# A nanobody against the DNA polymerase III beta subunit

The starting design was a nanobody (VHH) of 125 residues, modelled against a helical surface of DNA polymerase III subunit beta from Porphyromonas macacae.

Target sequence: MNNVLKITKVNPSKELIGKLEALLANMQIFYTNLRALHWHIEGKQFFELHKQYENLYDEMAEQIDEVAERLLQLGAKPENKFSEYLKISSIKEIGKISDAKEGIAIVEEGYGVLISLEREIIDAAEPVKDEVTTDLMVGFLGGQEKLIWMLNAYKG

Starting design: QVQLVESGGGSVQAGGSLRLSCAASGTTVSNYEMGWFRQAPGKEREGVAALNPAKGRTYYADSVKGRFTVSLDNAKNTVYLQMNSLKPEDTALYYCAAVPPGGFFGVPDLEDNYWGQGTQVTVSA

In silico complex, binder last:
């Protein structure tokens, strides 16, 4: 681990690590919320949203792994206790949401939190020249901002 | 230019079977999420079945589950909808649709979403 940082020459700050850990925690809670939305969606929009919520949590699972592995590459140890995620996350657990409008609002709010954190991580990565973390965040932002645009078009 | 052409519609008595085909040109169907939708007169378009080839997953509306099967033939670049135990309620114009990865069937006007012209299915009592 220490030898990895000697070779890669990245010198992460406590701020950068802390924001990545906050992103991880928020993603873990949001992932579970997306699964709950997938389970409980009812009504005329069931077919589209049941499928879309599943696509979203599948993608979130991949992004969670990428954030956790980036923390490892930076010499940190990602948090793995859900009790600690709940303390760190600003995204809160949801109830059993079957309404499409309510579910879409929850998705938009959750991605809003992630997008804000990802932009903060880019800001924190700049002074330490962590272009790899910046690139990872830009990749997330691209897909997430496109999703927000599509969800707004879907709502009409 | 991507085109989807449905075929296999027709008239059948209740309890009968039909197989719809959706032949794609201008792309490879396995690069898309593929779906079947239907619209009866005076009703909104509704999802019937979908296939995600990359994930190997299929999805069905509750009203057709157990009776309809969606499948893919990569060699023919064609998606099928096998419809068994047909009911008069299944009477509708059936559409094939394709959305790219990250796309969404719920937003039909997106430039990368493609829809066929539809094929009529009529089920008599």
């Amino acid at each position: 681990m220490n030898n990895v940082l000697k070779i890669t020459k990245v010198n992460p700050s406590k701020e950068l690590i802390g924001k990545l850990e906050a992103l991880l925690a928020n993603m873990q809670i949001f992932y579970t919320n997306l699964r709950a939305l997938h389970w409980h969606i009812e009504g005329k929009q069931f077919f589209e949203l049941h499928k879309q919520y599943e696509n979203l949590y599948d993608e979130m699972a991949e992004q969670i792994d990428e954030v956790a592995e980036r923390l490892l590459q930076l010499g940190a140890k990602p948090e793995n206790k859900f009790s600690e995620y709940l303390k760190i996350s600003s995204i809160k657990e949801i109830g059993k949401i079957s309404d499409a409008k309510e579910g879409i609002a929850i998705v938009e709010e959750g991605y809003g939190v992630l997008i804000s954190l990802e932009r903060e991580i880019i800001d924190a990565a700049e002074p330490v020249k962590d272009e790899v973390t910046t690139d990872l965040m830009v990749g997330f932002l691209g897909g997430q901002e496109k999703l927000i645009w599509m969800l707004n078009a879907y709502k009409g | 230019q991507v085109q989807l052409v449905e075929s296999g519609g027709g008239s059948v008595q209740a309890g009968g079977s039909l197989r719809l085909s959706c032949a794609a040109s201008g792309t490879t169907v396995s690069n898309y999420e593929m779906g079947w939708f239907r619209q009866a007169p005076g009703k909104e378009r509704e999802g019937v079945a979908a296939l995600n080839p990359a994930k190997g997953r299929t999805y069905y509306a509750d009203s057709v589950k157990g009776r309809f099967t969606v499948s893919l033939d990569n060699a023919k670049n064609t998606v099928y909808l096998q419809m068994n135990s047909l009911k008069p309620e299944d009477t509708a114009l059936y559409y094939c649709a394709a959305v790219p990865p990250g796309g969404f069937f719920g937003v039909p006007d997106l430039e990368d979403n493609y829809w066929g012209q539809g094929t009529q299915v009529t089920v008599s009592a």

Residues are numbered sequentially along each chain, without an antibody numbering scheme. On the polar side of the interface, Glu33 of the binder's CDR1 loop met target Lys51 and Asn55, while Lys55, Arg57 and Tyr59 of CDR2 faced an acidic patch formed by target Glu54 and Asp58. Binder Phe37 and Ala50 rested against target Phe47. In CDR3, Phe104 and Phe105 lay along the helix bearing target Lys51, with Phe104 also reaching target Tyr154, and binder Val107 and Leu110 covered the target helix from Trp149 to Tyr154.

Each variant carried one edit to the best design so far, called the reference. All structures and effects described here came from computation, and none was measured in an experiment.

## Aromatic and charged contacts in CDR2 and CDR3

Changing binder tyrosine 59 to phenylalanine was computed to be about neutral, and the starting design remained the reference. Tyr59 had lain against target Lys51 and Glu54 and formed a hydrogen bond to the latter. Without its hydroxyl, the ring settled against target Phe46, Phe47 and His50. The new aromatic contacts may have roughly repaid the lost hydrogen bond.

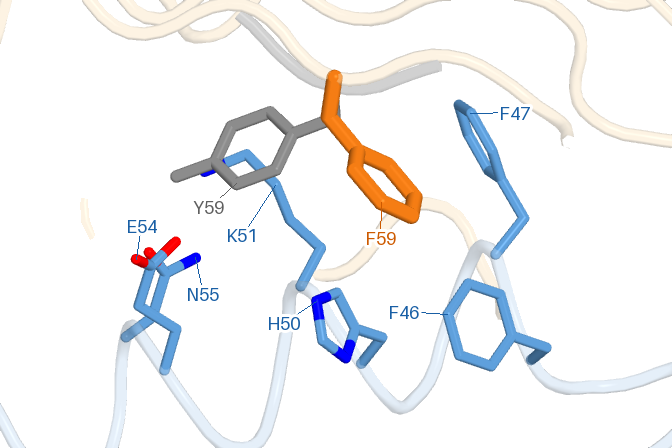
Binder tyrosine 59 (gray) to phenylalanine (orange), with target residues in blue, including Phe46, Phe47, His50, Lys51 and Glu54. Here and below, any dashes link polar atoms that lie close in one sampled model; the description keeps to bonds found in a majority of the models.

A variant taking binder phenylalanine 104 to glycine greatly underperformed the reference in silico. The ring had spanned two target helices, touching Glu48 and Gln52 on one and Tyr154 on the other. Glycine has no side chain to bridge that space, which probably explains the loss, although the variant could not be placed reliably on the target.

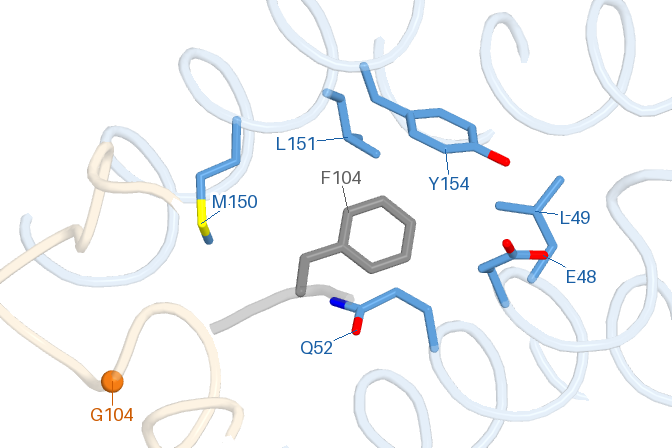
Phenylalanine 104 to glycine, overlaid on the reference pose, with target residues including Glu48, Gln52 and Tyr154.

The edit of binder arginine 57 to methionine was computed to be unfavorable. Arg57 had rested on target Glu54 and formed salt bridges with both Glu54 and Asp58, whereas methionine only grazed Glu54. A long but uncharged side chain appeared to be a poor partner for two neighboring carboxylates.

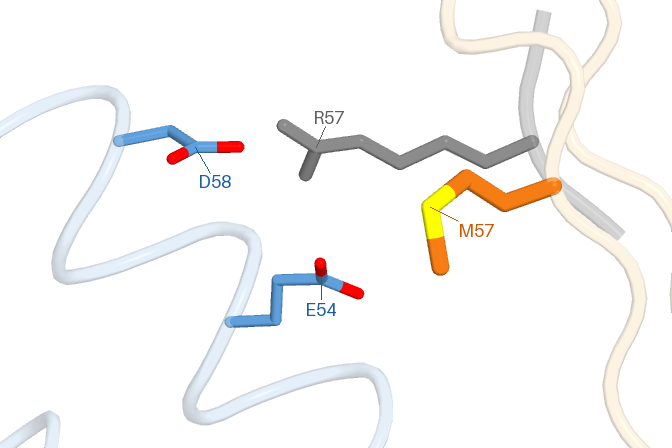
Arginine 57 to methionine, beside target Glu54 and Asp58.

## Around target Phe47, Glu48 and Lys51

Converting binder alanine 50 to leucine gave a variant that underperformed in silico. The alanine methyl group, in CDR2, had fitted against target Phe47 and Lys51. The leucine variant's contacts were uncertain, but its three extra carbons may have crowded a place where the proteins already sat close together.

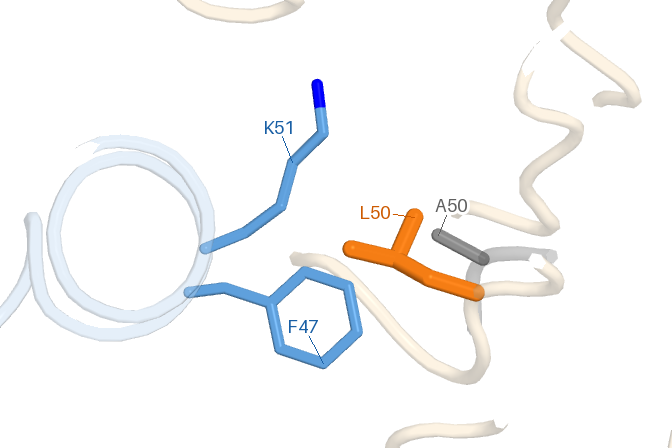
Alanine 50 to leucine, beside target Phe47 and Lys51.

In CDR3, phenylalanine 105 to glutamine was computed to be strongly unfavorable. Phe105 had leaned on target Lys51, whose charged tip sits on a hydrocarbon stem that can pack against a ring. No dependable arrangement emerged with glutamine. A flexible polar amide was presumably a poor replacement for that broad nonpolar face.

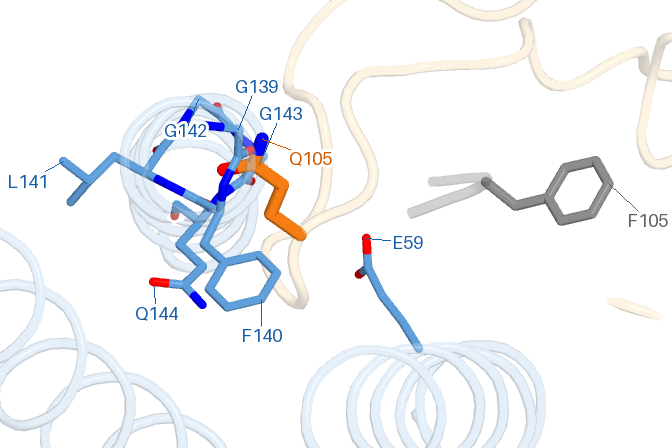
Phenylalanine 105 to glutamine, overlaid on the reference pose, with target Glu59 and Gly139 through Gln144.

One residue along, the edit of glycine 106 to proline underperformed by a wide margin in silico. Gly106 had made only glancing contact with target Glu48 and Tyr154, so there was little direct interaction to lose. Proline restricts the backbone and removes its amide hydrogen, and either change could have distorted CDR3. The modelled complex was too uncertain to confirm this.

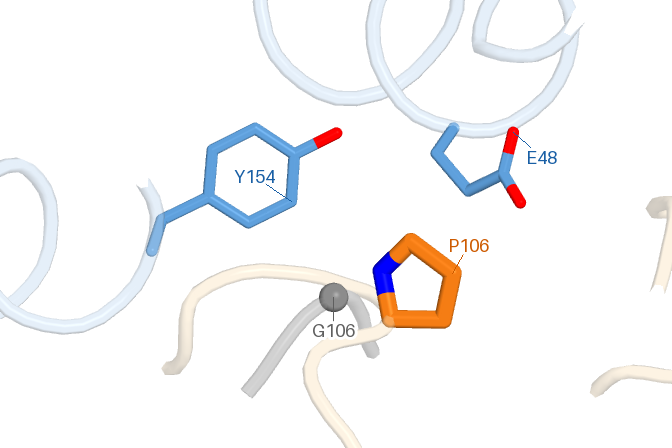
Glycine 106 to proline, near target Glu48 and Tyr154.

Binder alanine 50 to valine was computed to be highly unfavorable. No well-defined contacts replaced those of alanine with target Phe47 and Lys51. Valine is smaller than leucine yet cost more, perhaps because it branches right beside the backbone, where bulk is hard to turn aside.

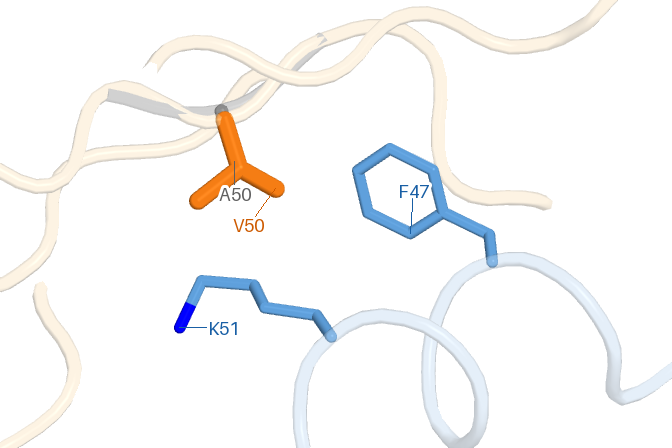
Alanine 50 to valine, overlaid on the reference pose, with target Phe47 and Lys51.

At the same position, alanine 50 to phenylalanine underperformed severely in silico. A ring might in principle stack on target Phe47, but the variant found no convincing fit. The space that held a methyl group beside target Phe47 and Lys51 was probably too small for it.

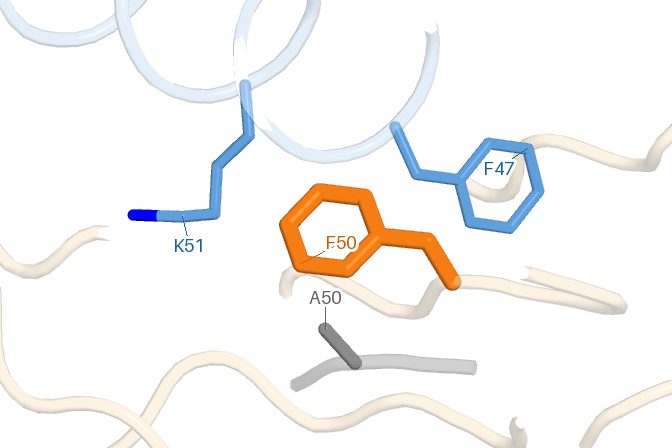
Alanine 50 to phenylalanine, with target Phe47 and Lys51.

## CDR1 opposite target Lys51 and Asn55

Shortening binder glutamate 33 to aspartate was computed to be unfavorable. Aspartate kept both the salt bridge to target Lys51 and the hydrogen bond to target Asn55, and it added packing against Lys51. The contacts therefore did not explain the result, though a shorter side chain may make the same bonds with poorer geometry.

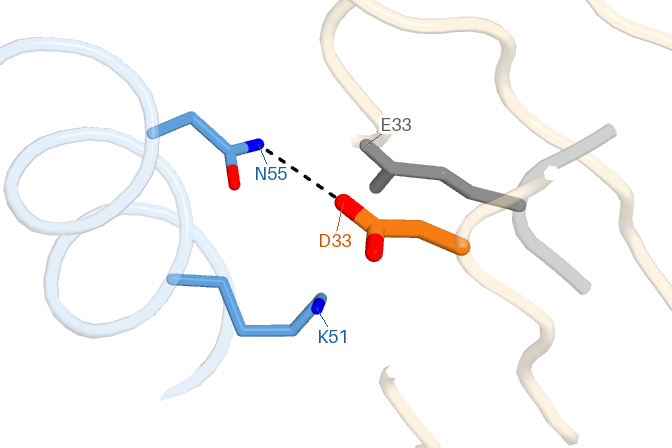
Glutamate 33 to aspartate, facing target Lys51 and Asn55.

When the edit was glutamate 33 to asparagine, the variant underperformed heavily in silico. Asparagine is about as long as aspartate but neutral, so it could not preserve the salt bridge to target Lys51. Its placement, and any bond to target Asn55, remained unresolved. The larger penalty than with aspartate suggested that the charge itself mattered.

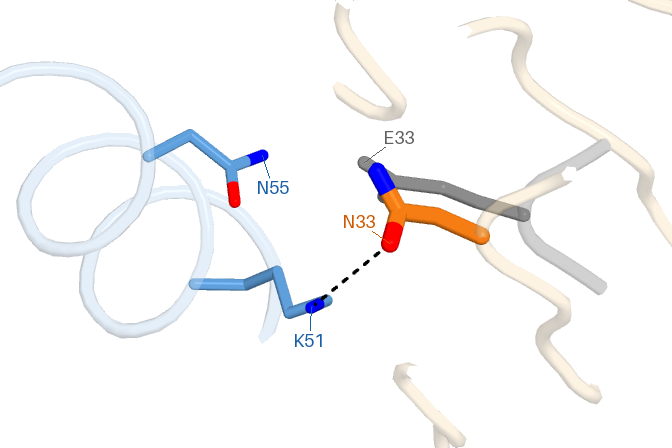
Glutamate 33 to asparagine, with target Lys51 and Asn55.

Glutamate 33 to methionine was also computed to be very unfavorable. Methionine has roughly the reach of glutamate, but it can neither pair with the charge of target Lys51 nor hydrogen-bond well to Asn55, and it gave no trustworthy model of the complex. Together, these variants implied that binder position 33 needed both length and negative charge.

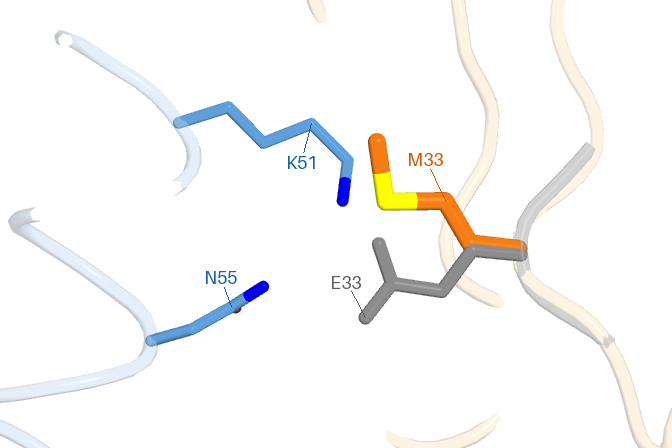
Glutamate 33 to methionine, overlaid on the reference pose, with target Lys51 and Asn55.

## CDR2 and CDR3 along the target helices

The variant changing binder alanine 50 to tryptophan markedly underperformed the reference in silico. The largest side chain replaced a methyl group that had touched target Phe47 and Lys51, and the binder's position became uncertain. As with leucine, valine and phenylalanine, crowding was the likeliest cause.

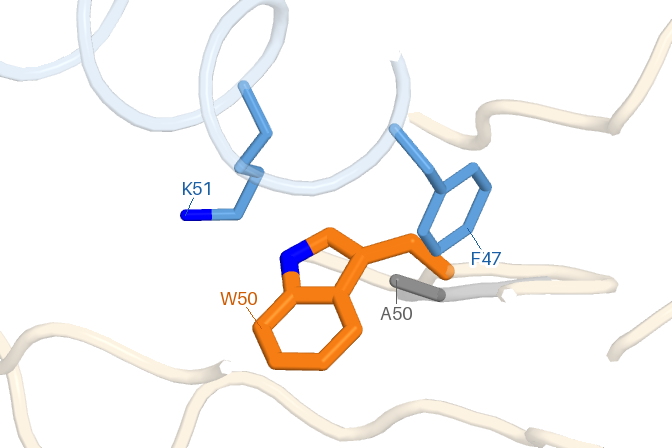
Alanine 50 to tryptophan, with target Phe47 and Lys51.

Taking binder glycine 106 to glutamine was computed to be sharply unfavorable, and the reference was still the starting design. Glutamine could in principle donate a hydrogen bond to target Glu48, but no reliable contacts were established. Its long side chain may not have fitted where glycine had skimmed target Glu48 and Tyr154.

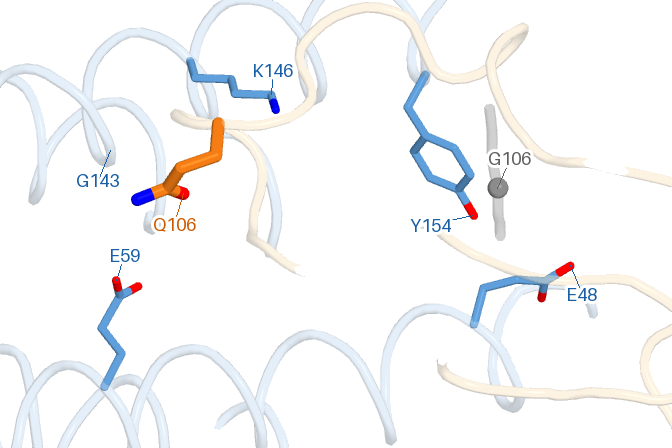
Glycine 106 to glutamine, overlaid on the reference pose, with target residues including Glu48, Lys146 and Tyr154.

The edit of binder glycine 106 to serine outperformed the reference in silico, and this variant became the new reference. Where glycine had hardly engaged the target, Ser106 hydrogen-bonded to Glu48 through both backbone and side chain and packed against Tyr154. Elsewhere in the loop, binder Gly103 gained backbone hydrogen bonds to target Lys51 and Gln52, and Phe104 reached target Met150. Binder Ala50, meanwhile, lost its contact with target Lys51. Serine was probably small enough to fit where glutamine was not, while leaving the backbone freer than proline did. The gains at neighboring residues suggested that it helped seat the whole loop.

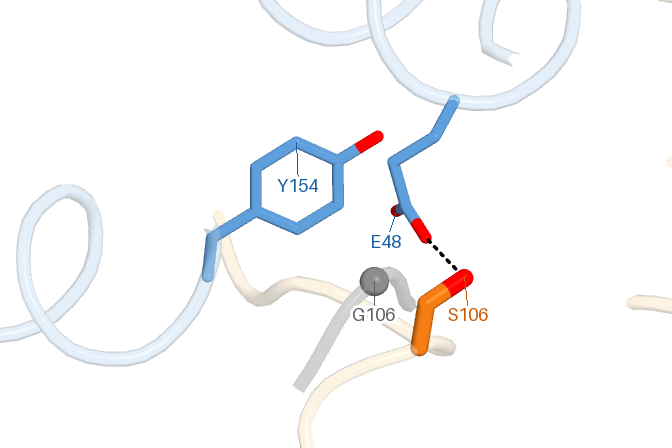
Glycine 106 to serine, with target Glu48 and Tyr154.

With Ser106 in place, binder asparagine 52 to leucine was computed to be favorable, and the reference now carried both edits. Asn52, in CDR2, had only brushed target Asn55. Leucine instead lay against target Lys51, while binder Tyr59 gave up its packing on target Glu54 but kept the hydrogen bond. The benefit plausibly came from exchanging an underused polar group for a nonpolar one that could cover the lysine's stem.

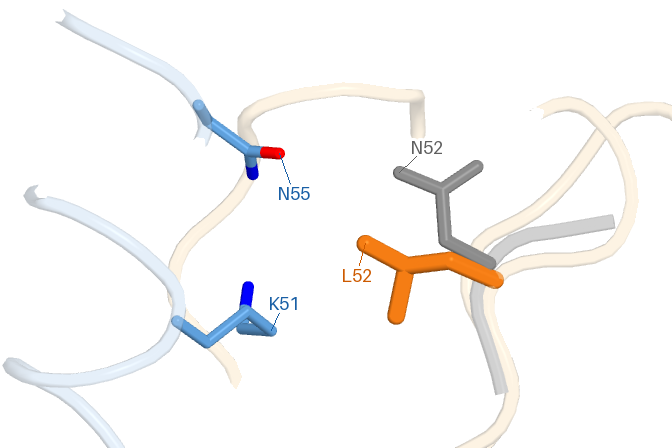
Asparagine 52 to leucine, with target Lys51 and Asn55.

On this background, binder phenylalanine 104 to valine greatly underperformed in silico and was not kept. In the reference, the ring occupied a pocket lined by target Glu48, Gln52, Leu147, Met150, Leu151 and Tyr154. The valine variant could not be positioned with confidence. Read alongside the glycine variant, it suggested that the pocket needed a large side chain and that hydrophobic character alone was not enough.

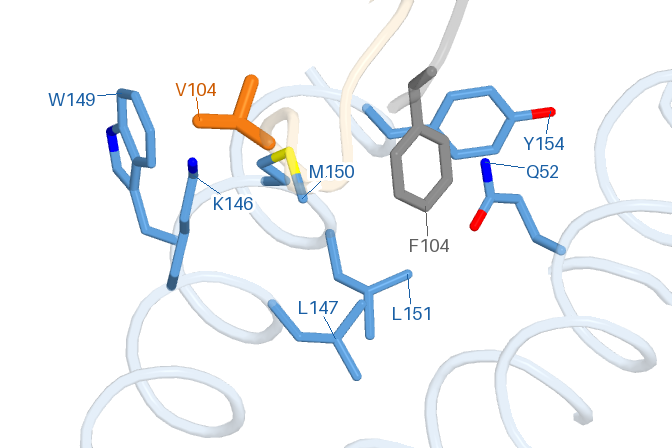
Phenylalanine 104 to valine, overlaid on the reference pose, with target residues including Gln52, Leu147, Met150, Leu151 and Tyr154.

## The whole interface

The best design combined glycine 106 to serine with asparagine 52 to leucine. It far outperformed the starting design in silico, and its interface was predicted with moderate confidence.

Final design: QVQLVESGGGSVQAGGSLRLSCAASGTTVSNYEMGWFRQAPGKEREGVAALLPAKGRTYYADSVKGRFTVSLDNAKNTVYLQMNSLKPEDTALYYCAAVPPGGFFSVPDLEDNYWGQGTQVTVSA

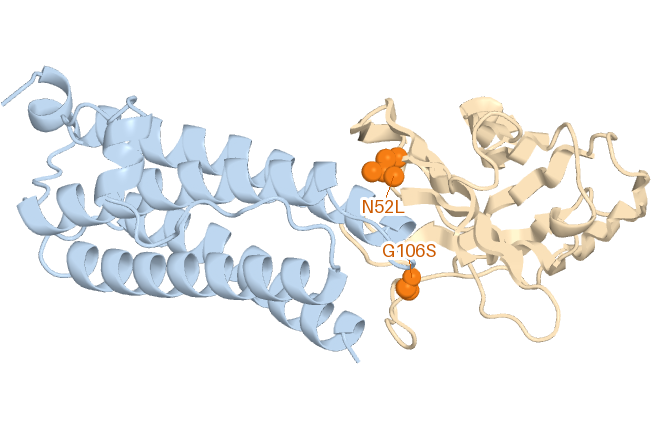
The final complex, with the target in pale blue, the binder in pale orange and the edited side chains Leu52 and Ser106 as orange spheres.

The predictions favored a binder that surrounded target Lys51, with glutamate at position 33 to meet its charge and with Leu52 and Phe105 to pack against it. They also favored a large aromatic side chain at 104 to fill the pocket between the helices, a small hydrogen-bonding serine at 106 facing target Glu48, and a positive arginine at 57 opposite target Glu54 and Asp58. Binder position 59 accepted either tyrosine or phenylalanine, while position 50 did best as alanine.

The edits to avoid, by the same predictions, were those that added bulk at 50, put proline or a long side chain at 106, shortened or neutralized Glu33, removed the charge of Arg57, or traded the rings at 104 and 105 for small or polar side chains.